Q: What surface of the target does this nanobody cover? The target is an orphan protein from Gammaproteobacteria, or possibly one domain of it.

Target sequence: MIHISQVAPLIDRQFKQLLPKEAVQFKTYKKDRGFLIYCIDPSRFEIVETGFSNTSSVGDMASIKKQAHKALKREFPRSNMVWVTYYKNVDSPSHIDDSNSHQGSLF

Starting nanobody: EVQLVESGGGVVQPGGSLRLSCAASGFTFSNYWMYWYRQAAGIERELIARINDDGSTNYVDSVKGRFTISRDNSENTMYLQMNSLRAEDTGLYYCAKEEEDNPIPGGPLIWGQGTLVTVSS

A: It covers a helical stretch including Arg13, Gln14 and Gln17, the loop around Leu19, and strands carrying Glu22, Tyr86 and Lys88. Numbering is sequential along each chain, with no antibody scheme. All structures and binding effects here are computed, and only experiments could confirm them.

Q: Taking the starting design as the reference, would the binder mutant p.Pro105Ser bind more weakly or more strongly?

A: More weakly, the prediction says. Pro105 in CDR3 rests against the target's Gln17, Leu18, Val24 and Tyr86, and its backbone hydrogen-bonds to Gln14. With serine, no reliable bound arrangement emerges. The ring probably supplies both nonpolar contact and a fixed loop shape.

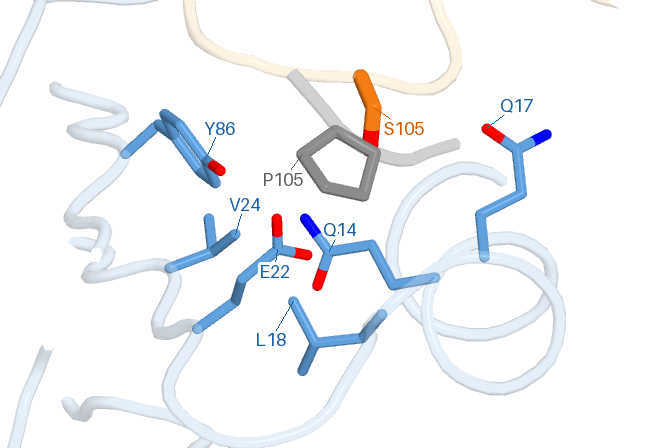
The p.Pro105Ser site, with the old side chain gray, the new one orange, and target residues including Leu18, Val24 and Tyr86 blue. Throughout, dashed lines are the polar contacts of just the one model drawn; the text follows the consensus of the predictions, so the two can differ.

Q: Could p.Arg50Asn give the binder a tighter hold?

A: No, a looser hold is expected. Arg50 in CDR2 lies against the target's Leu19 and forms a salt bridge with its Glu22. The mutant cannot be placed with confidence, but short, neutral asparagine presumably lacks the reach and charge for that pairing.

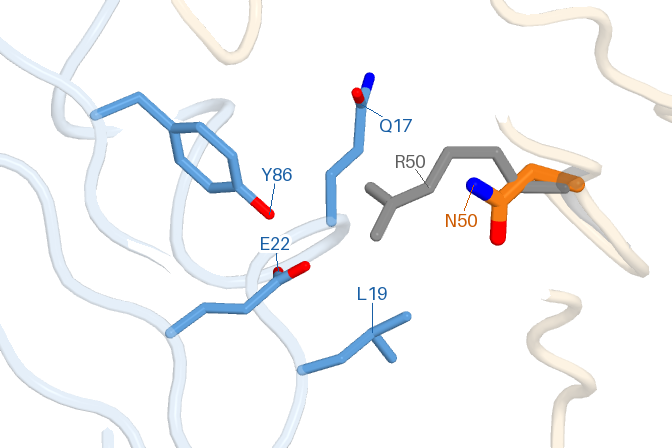
The p.Arg50Asn edit with target residues Gln17, Leu19, Glu22 and Tyr86.

Q: Is binding better after p.Gly107Leu, or not?

A: Not better; it's predicted to be worse. Gly107 in CDR3 only grazes the target's Leu10 and Leu106. Another leucine might seem a good match for them, yet the mutant's placement is uncertain. The loop may need glycine's small size or backbone freedom.

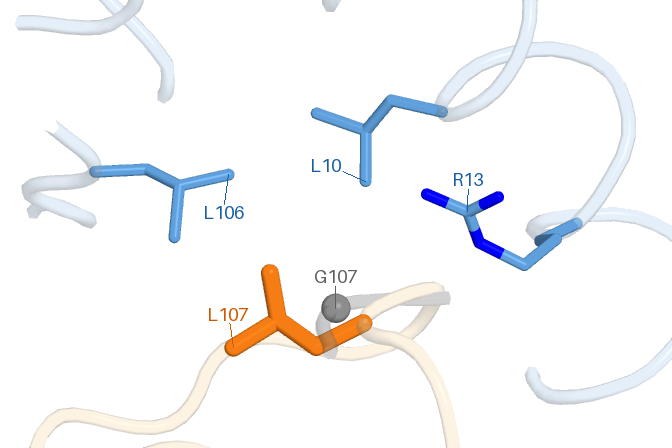
The p.Gly107Leu edit with target residues Leu10, Arg13 and Leu106.

Q: Is p.Gly106Pro a gain-of-affinity edit?

A: No, it reduces predicted affinity. The backbone of Gly106 in CDR3 hydrogen-bonds to the target's Arg13 and Gln17, while the mutant has no dependable docking position. Proline restricts the backbone, adds bulk and removes the amide hydrogen, any of which could upset this close approach to the helix.

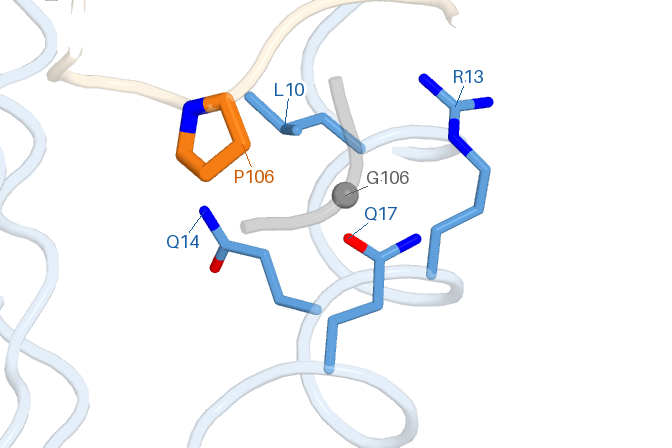
The p.Gly106Pro edit with target residues Leu10, Arg13, Gln14 and Gln17.

Q: After p.Pro108Trp, how well does this nanobody bind?

A: Less well than before, as modelled. Pro108 in CDR3 has no consistent target contact in the reference, and the tryptophan mutant gives no trustworthy complex, so contacts don't explain the loss. The proline may help shape the loop.

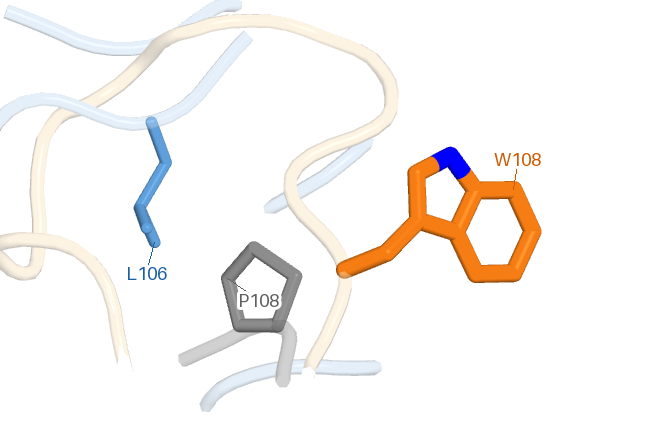
The p.Pro108Trp edit with the target's Leu106.

Q: Which direction does affinity move with p.Asn102Lys?

A: Computed affinity stays about where it is. Asparagine and lysine at this CDR3 position both just brush the target's His102, Gln103, Gly104 and Ser105, so the added charge apparently finds no partner. The starting design remains the reference.

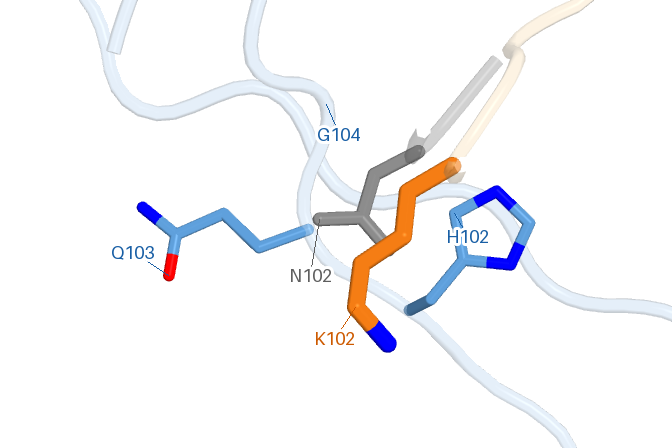
The p.Asn102Lys edit with target residues His102, Gln103 and Gly104.

Q: Would the p.Asn52Glu mutant bind more weakly than the reference, or more strongly?

A: Far more strongly, by prediction. Asn52 in CDR2 makes no lasting target contact, whereas the longer, negative glutamate forms a salt bridge with the target's Lys88 and a hydrogen bond with its Tyr86. These seem to outweigh sitting near the like charge of the target's Glu22.

Elsewhere, the binder's Asn58 gains a hydrogen bond to that Glu22, and the binder's Asn102 gains one to the backbone of target Ser105. The binder's Pro103 trades a backbone hydrogen bond to target His102 for packing against it. This mutant becomes the reference, so p.Asn52Glu carries forward.

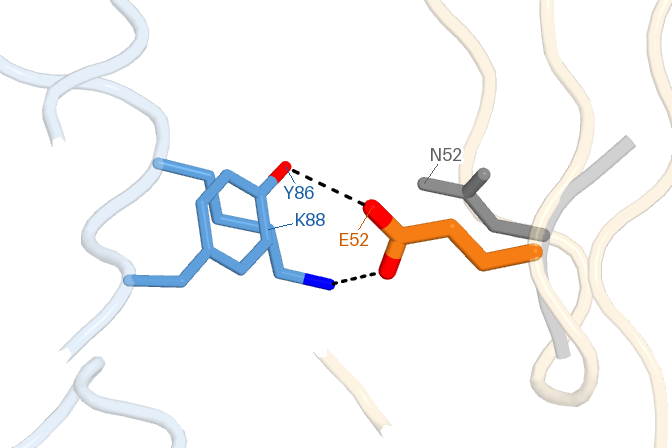
The p.Asn52Glu edit with target residues Tyr86 and Lys88.

Q: On this reference, could p.Arg50Asn tighten the hold?

A: No, the modelled hold is far looser. Here the binder's Arg50 hydrogen-bonds to the target's Tyr86 and Gln17 backbone, besides meeting Leu19 and Glu22. Asparagine leaves the bound position unresolved. Losing the positive charge may also expose repulsion between the binder's Glu52 and the target's Glu22.

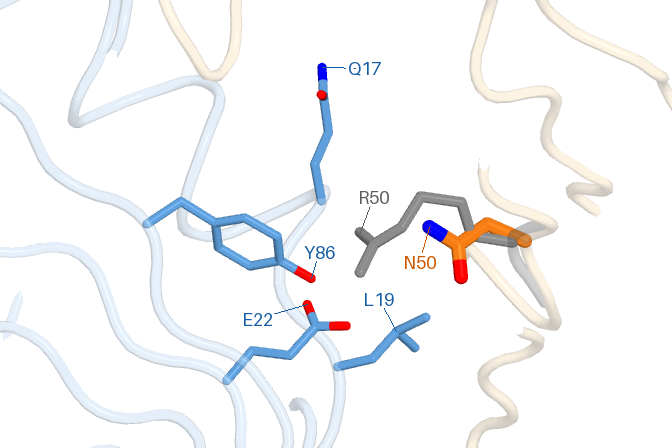
The p.Arg50Asn edit with the target's Gln17, Leu19, Glu22 and Tyr86.

Q: Does binding get better with p.Pro105Glu?

A: No, it's expected to be much worse. In this reference, the binder's Pro105 nestles against the target's Leu18 and Tyr86 and keeps its backbone bond to Gln14. The mutant finds no convincing fit, plausibly because a flexible, charged side chain suits this largely nonpolar patch poorly.

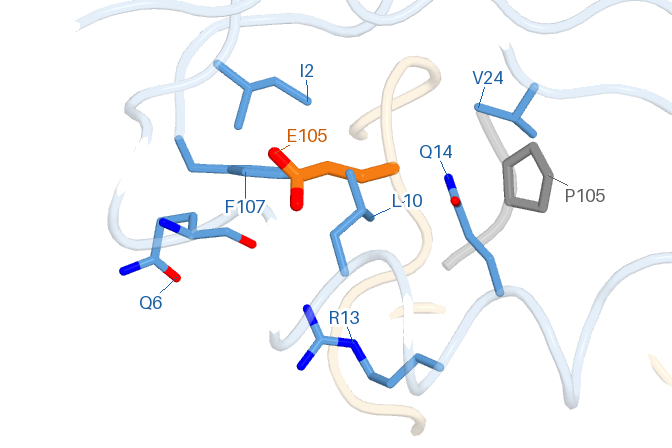
The p.Pro105Glu edit with target residues including Leu10, Arg13, Gln14 and Val24.

Q: Does p.Pro105Met bring a gain in affinity?

A: No, computed affinity falls sharply. Methionine could in principle replace proline's nonpolar contact with the target's Leu18 and Tyr86, but no reliable complex results. That suggests hydrophobicity alone is insufficient, and that the ring's compact shape or backbone constraint matters.

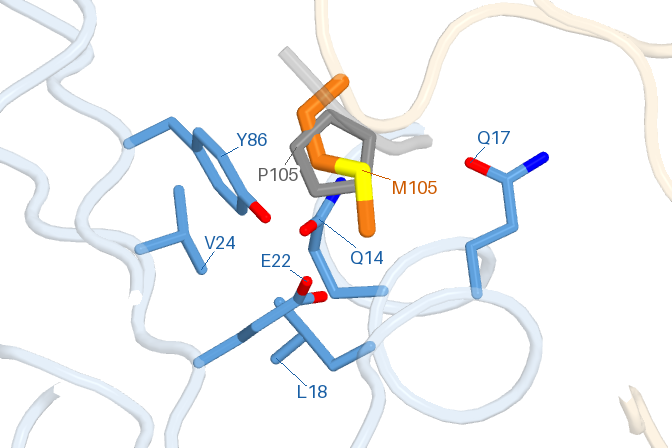
The p.Pro105Met edit with target residues including Gln14, Leu18, Val24 and Tyr86.

Q: How well does the nanobody bind after p.Gly106His?

A: Much less well, according to the prediction. The binder's Gly106 offers backbone hydrogen bonds to the target's Arg13 and Gln17; with histidine, the whole placement is in doubt. A bulky ring may keep the loop from lying close to the helix.

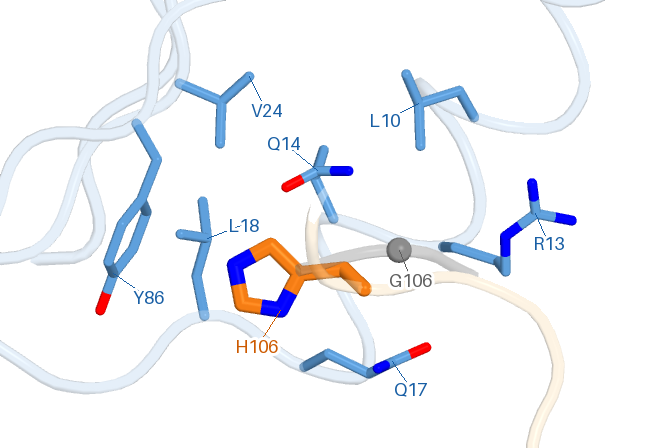
The p.Gly106His edit with target residues including Arg13, Gln14, Gln17 and Tyr86.

Q: Which way does p.Asn58Arg move affinity?

A: Steeply downward, as computed. Asn58 in CDR2 touches the target's Leu19 and hydrogen-bonds to its Glu22 and Pro20 backbone. Arginine keeps the Leu19 and Pro20 contacts, and both packs against Glu22 and forms a salt bridge with it.

However, the binder's Glu52 and Ser56 lose their hydrogen bonds to target Tyr86 and Lys88, respectively, and the binder's Val60 loses contact with target Pro42. The larger side chain seems to gain its salt bridge at the expense of the surrounding fit.

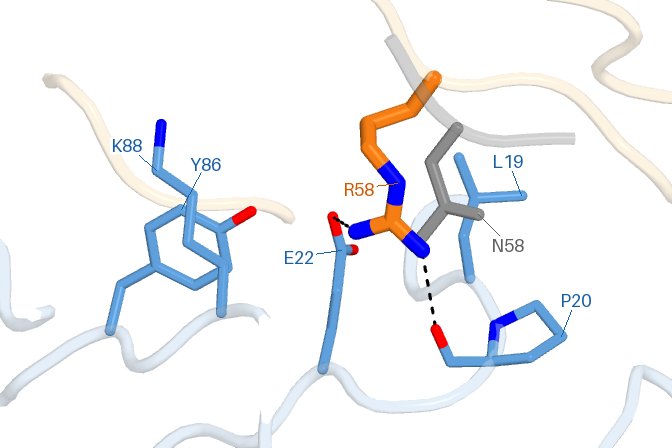
The p.Asn58Arg edit with target residues Leu19, Pro20, Glu22, Tyr86 and Lys88.

Q: Would p.Gly106Arg make binding weaker or stronger?

A: Far weaker, in the prediction. This position keeps its backbone bond to the target's Arg13, swaps the one to Gln17 for Tyr86, and now presses against Gln14 and Tyr86. The binder's Pro105 picks up contacts with target Ile2 and Leu10.

Meanwhile, the binder's Trp33 loses its packing against target Tyr86, and the binder's Arg50 loses its hydrogen bonds to target Tyr86 and Gln17. Making room for arginine apparently rearranges the interface at a net cost.

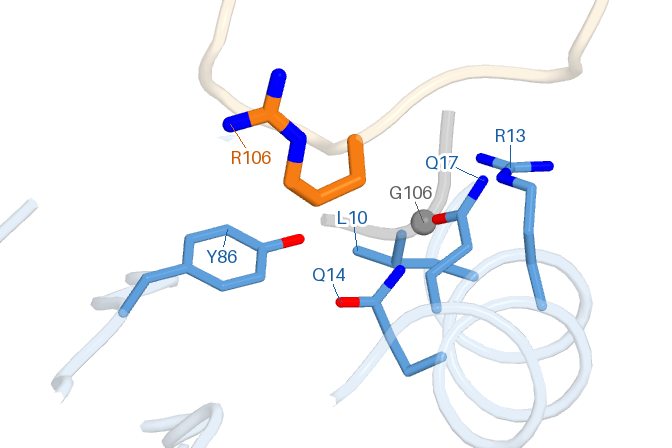
The p.Gly106Arg edit with target residues Leu10, Arg13, Gln14, Gln17 and Tyr86.

Q: Could p.Asn58Val give a tighter hold on the target?

A: No, a much looser one is predicted, with no clear binding position. Valine is similar in size to the binder's Asn58 and might suit the target's Leu19, but its side chain cannot hydrogen-bond to Pro20 or Glu22. Together with the arginine result, this suggests that size and polarity both matter.

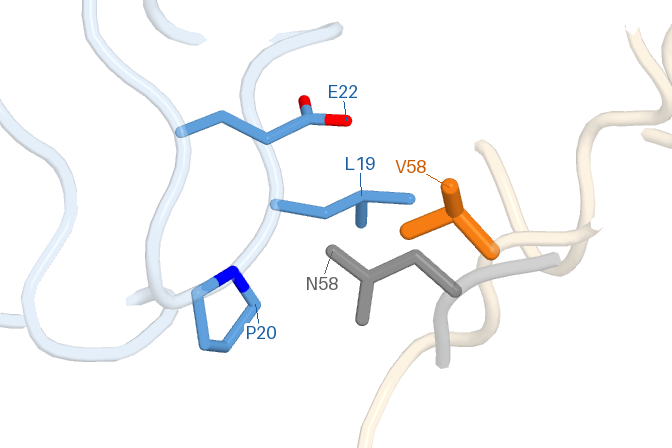
The p.Asn58Val edit with target residues Leu19, Pro20 and Glu22.

Q: Is binding better after p.Pro105Asp, or not?

A: It's modelled as far worse. Proline's fit against the target's Leu18 and Tyr86 gives way to a complex too uncertain to interpret. Aspartate removes the ring and brings a charge that is probably costly to bury there.

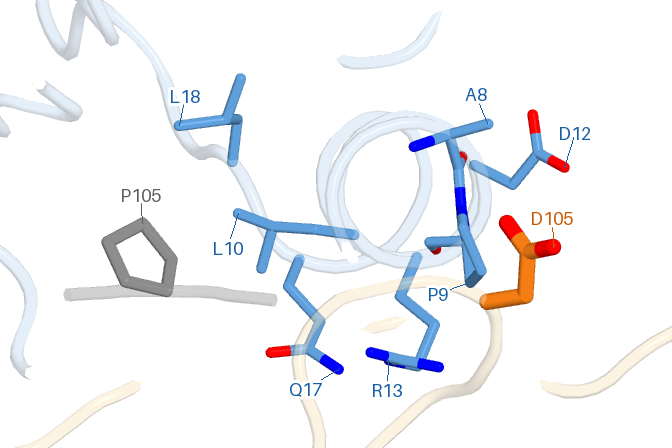
The p.Pro105Asp edit with target residues including Leu10, Arg13, Gln17 and Leu18.

Q: Is p.Arg50Lys a gain-of-affinity edit?

A: No, predicted affinity is essentially unchanged. Lysine preserves the contact with the target's Leu19, the salt bridge to Glu22 and the hydrogen bond to Tyr86, dropping the bond to the Gln17 backbone. A long, positive side chain seems to be the main requirement. The reference keeps arginine.

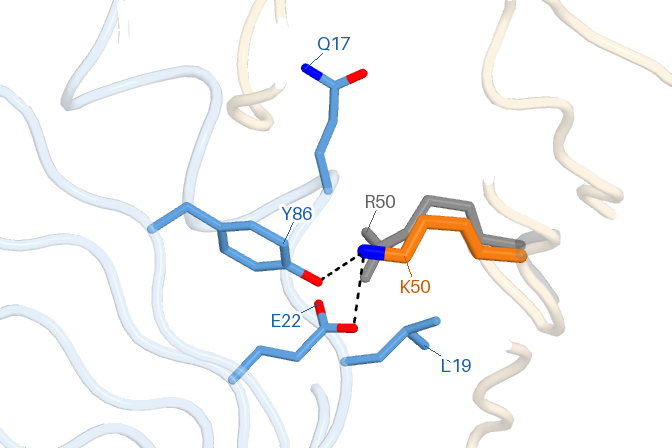
The p.Arg50Lys edit with target residues Gln17, Leu19, Glu22 and Tyr86.

Q: After p.Phe29Ile, how well does the nanobody bind?

A: Better than before, by prediction, and this mutant becomes the reference. Neither residue at this CDR1 position steadily touches the target, so direct contacts don't explain the gain. The binder's Tyr35 gains packing against target Gln17, while the binder's Pro103 loses packing against target His102. The smaller side chain may let CDR1 settle differently.

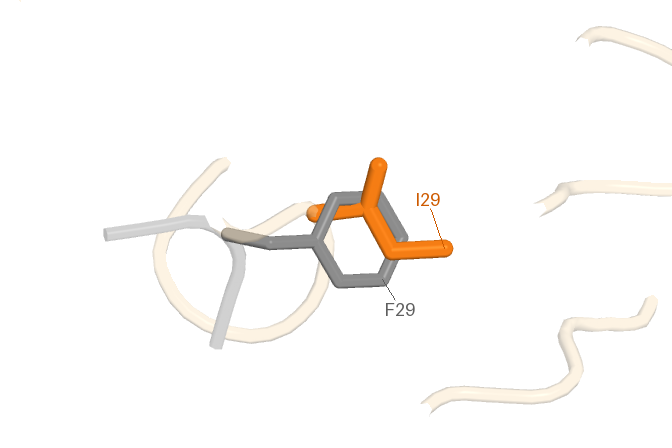
The p.Phe29Ile edit, with no target residue close enough to be drawn.

Q: Which design comes out best overall?

A: The p.Phe29Ile/p.Asn52Glu mutant, which has a confidently modelled interface and is predicted to bind far better than the start.

Its sequence: EVQLVESGGGVVQPGGSLRLSCAASGFTISNYWMYWYRQAAGIERELIARIEDDGSTNYVDSVKGRFTISRDNSENTMYLQMNSLRAEDTGLYYCAKEEEDNPIPGGPLIWGQGTLVTVSS

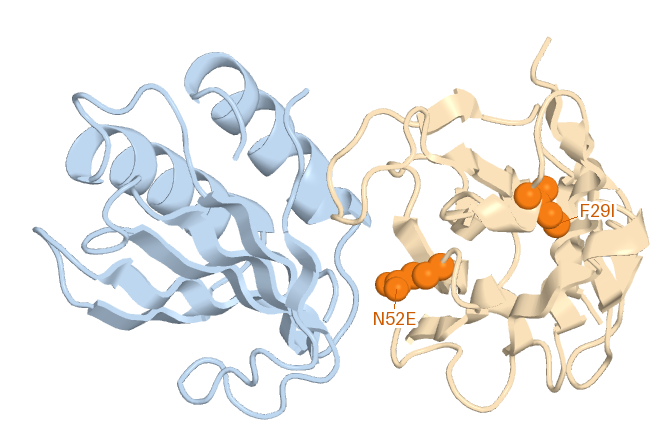
The whole p.Phe29Ile/p.Asn52Glu complex, with the target pale blue, the binder pale orange and the changed side chains as orange spheres.

Q: What does this target want from a binder?

A: In CDR2, the predictions favor complementary charges: arginine or lysine at binder position 50 for the target's Glu22, and glutamate at 52 for its Lys88, with both positions hydrogen-bonding to its Tyr86. Binder position 58 does best with compact, polar asparagine. In CDR1, isoleucine is preferred to phenylalanine at 29, probably for indirect reasons.

In CDR3, they favor Pro105 against the target's Leu18, Val24 and Tyr86, followed by the binder's Gly106, Gly107 and Pro108, which in the best design lie along the target helix. They argue against replacing those prolines, adding bulk at those glycines, putting a short, neutral residue at 50, or gaining a salt bridge at the expense of neighboring contacts.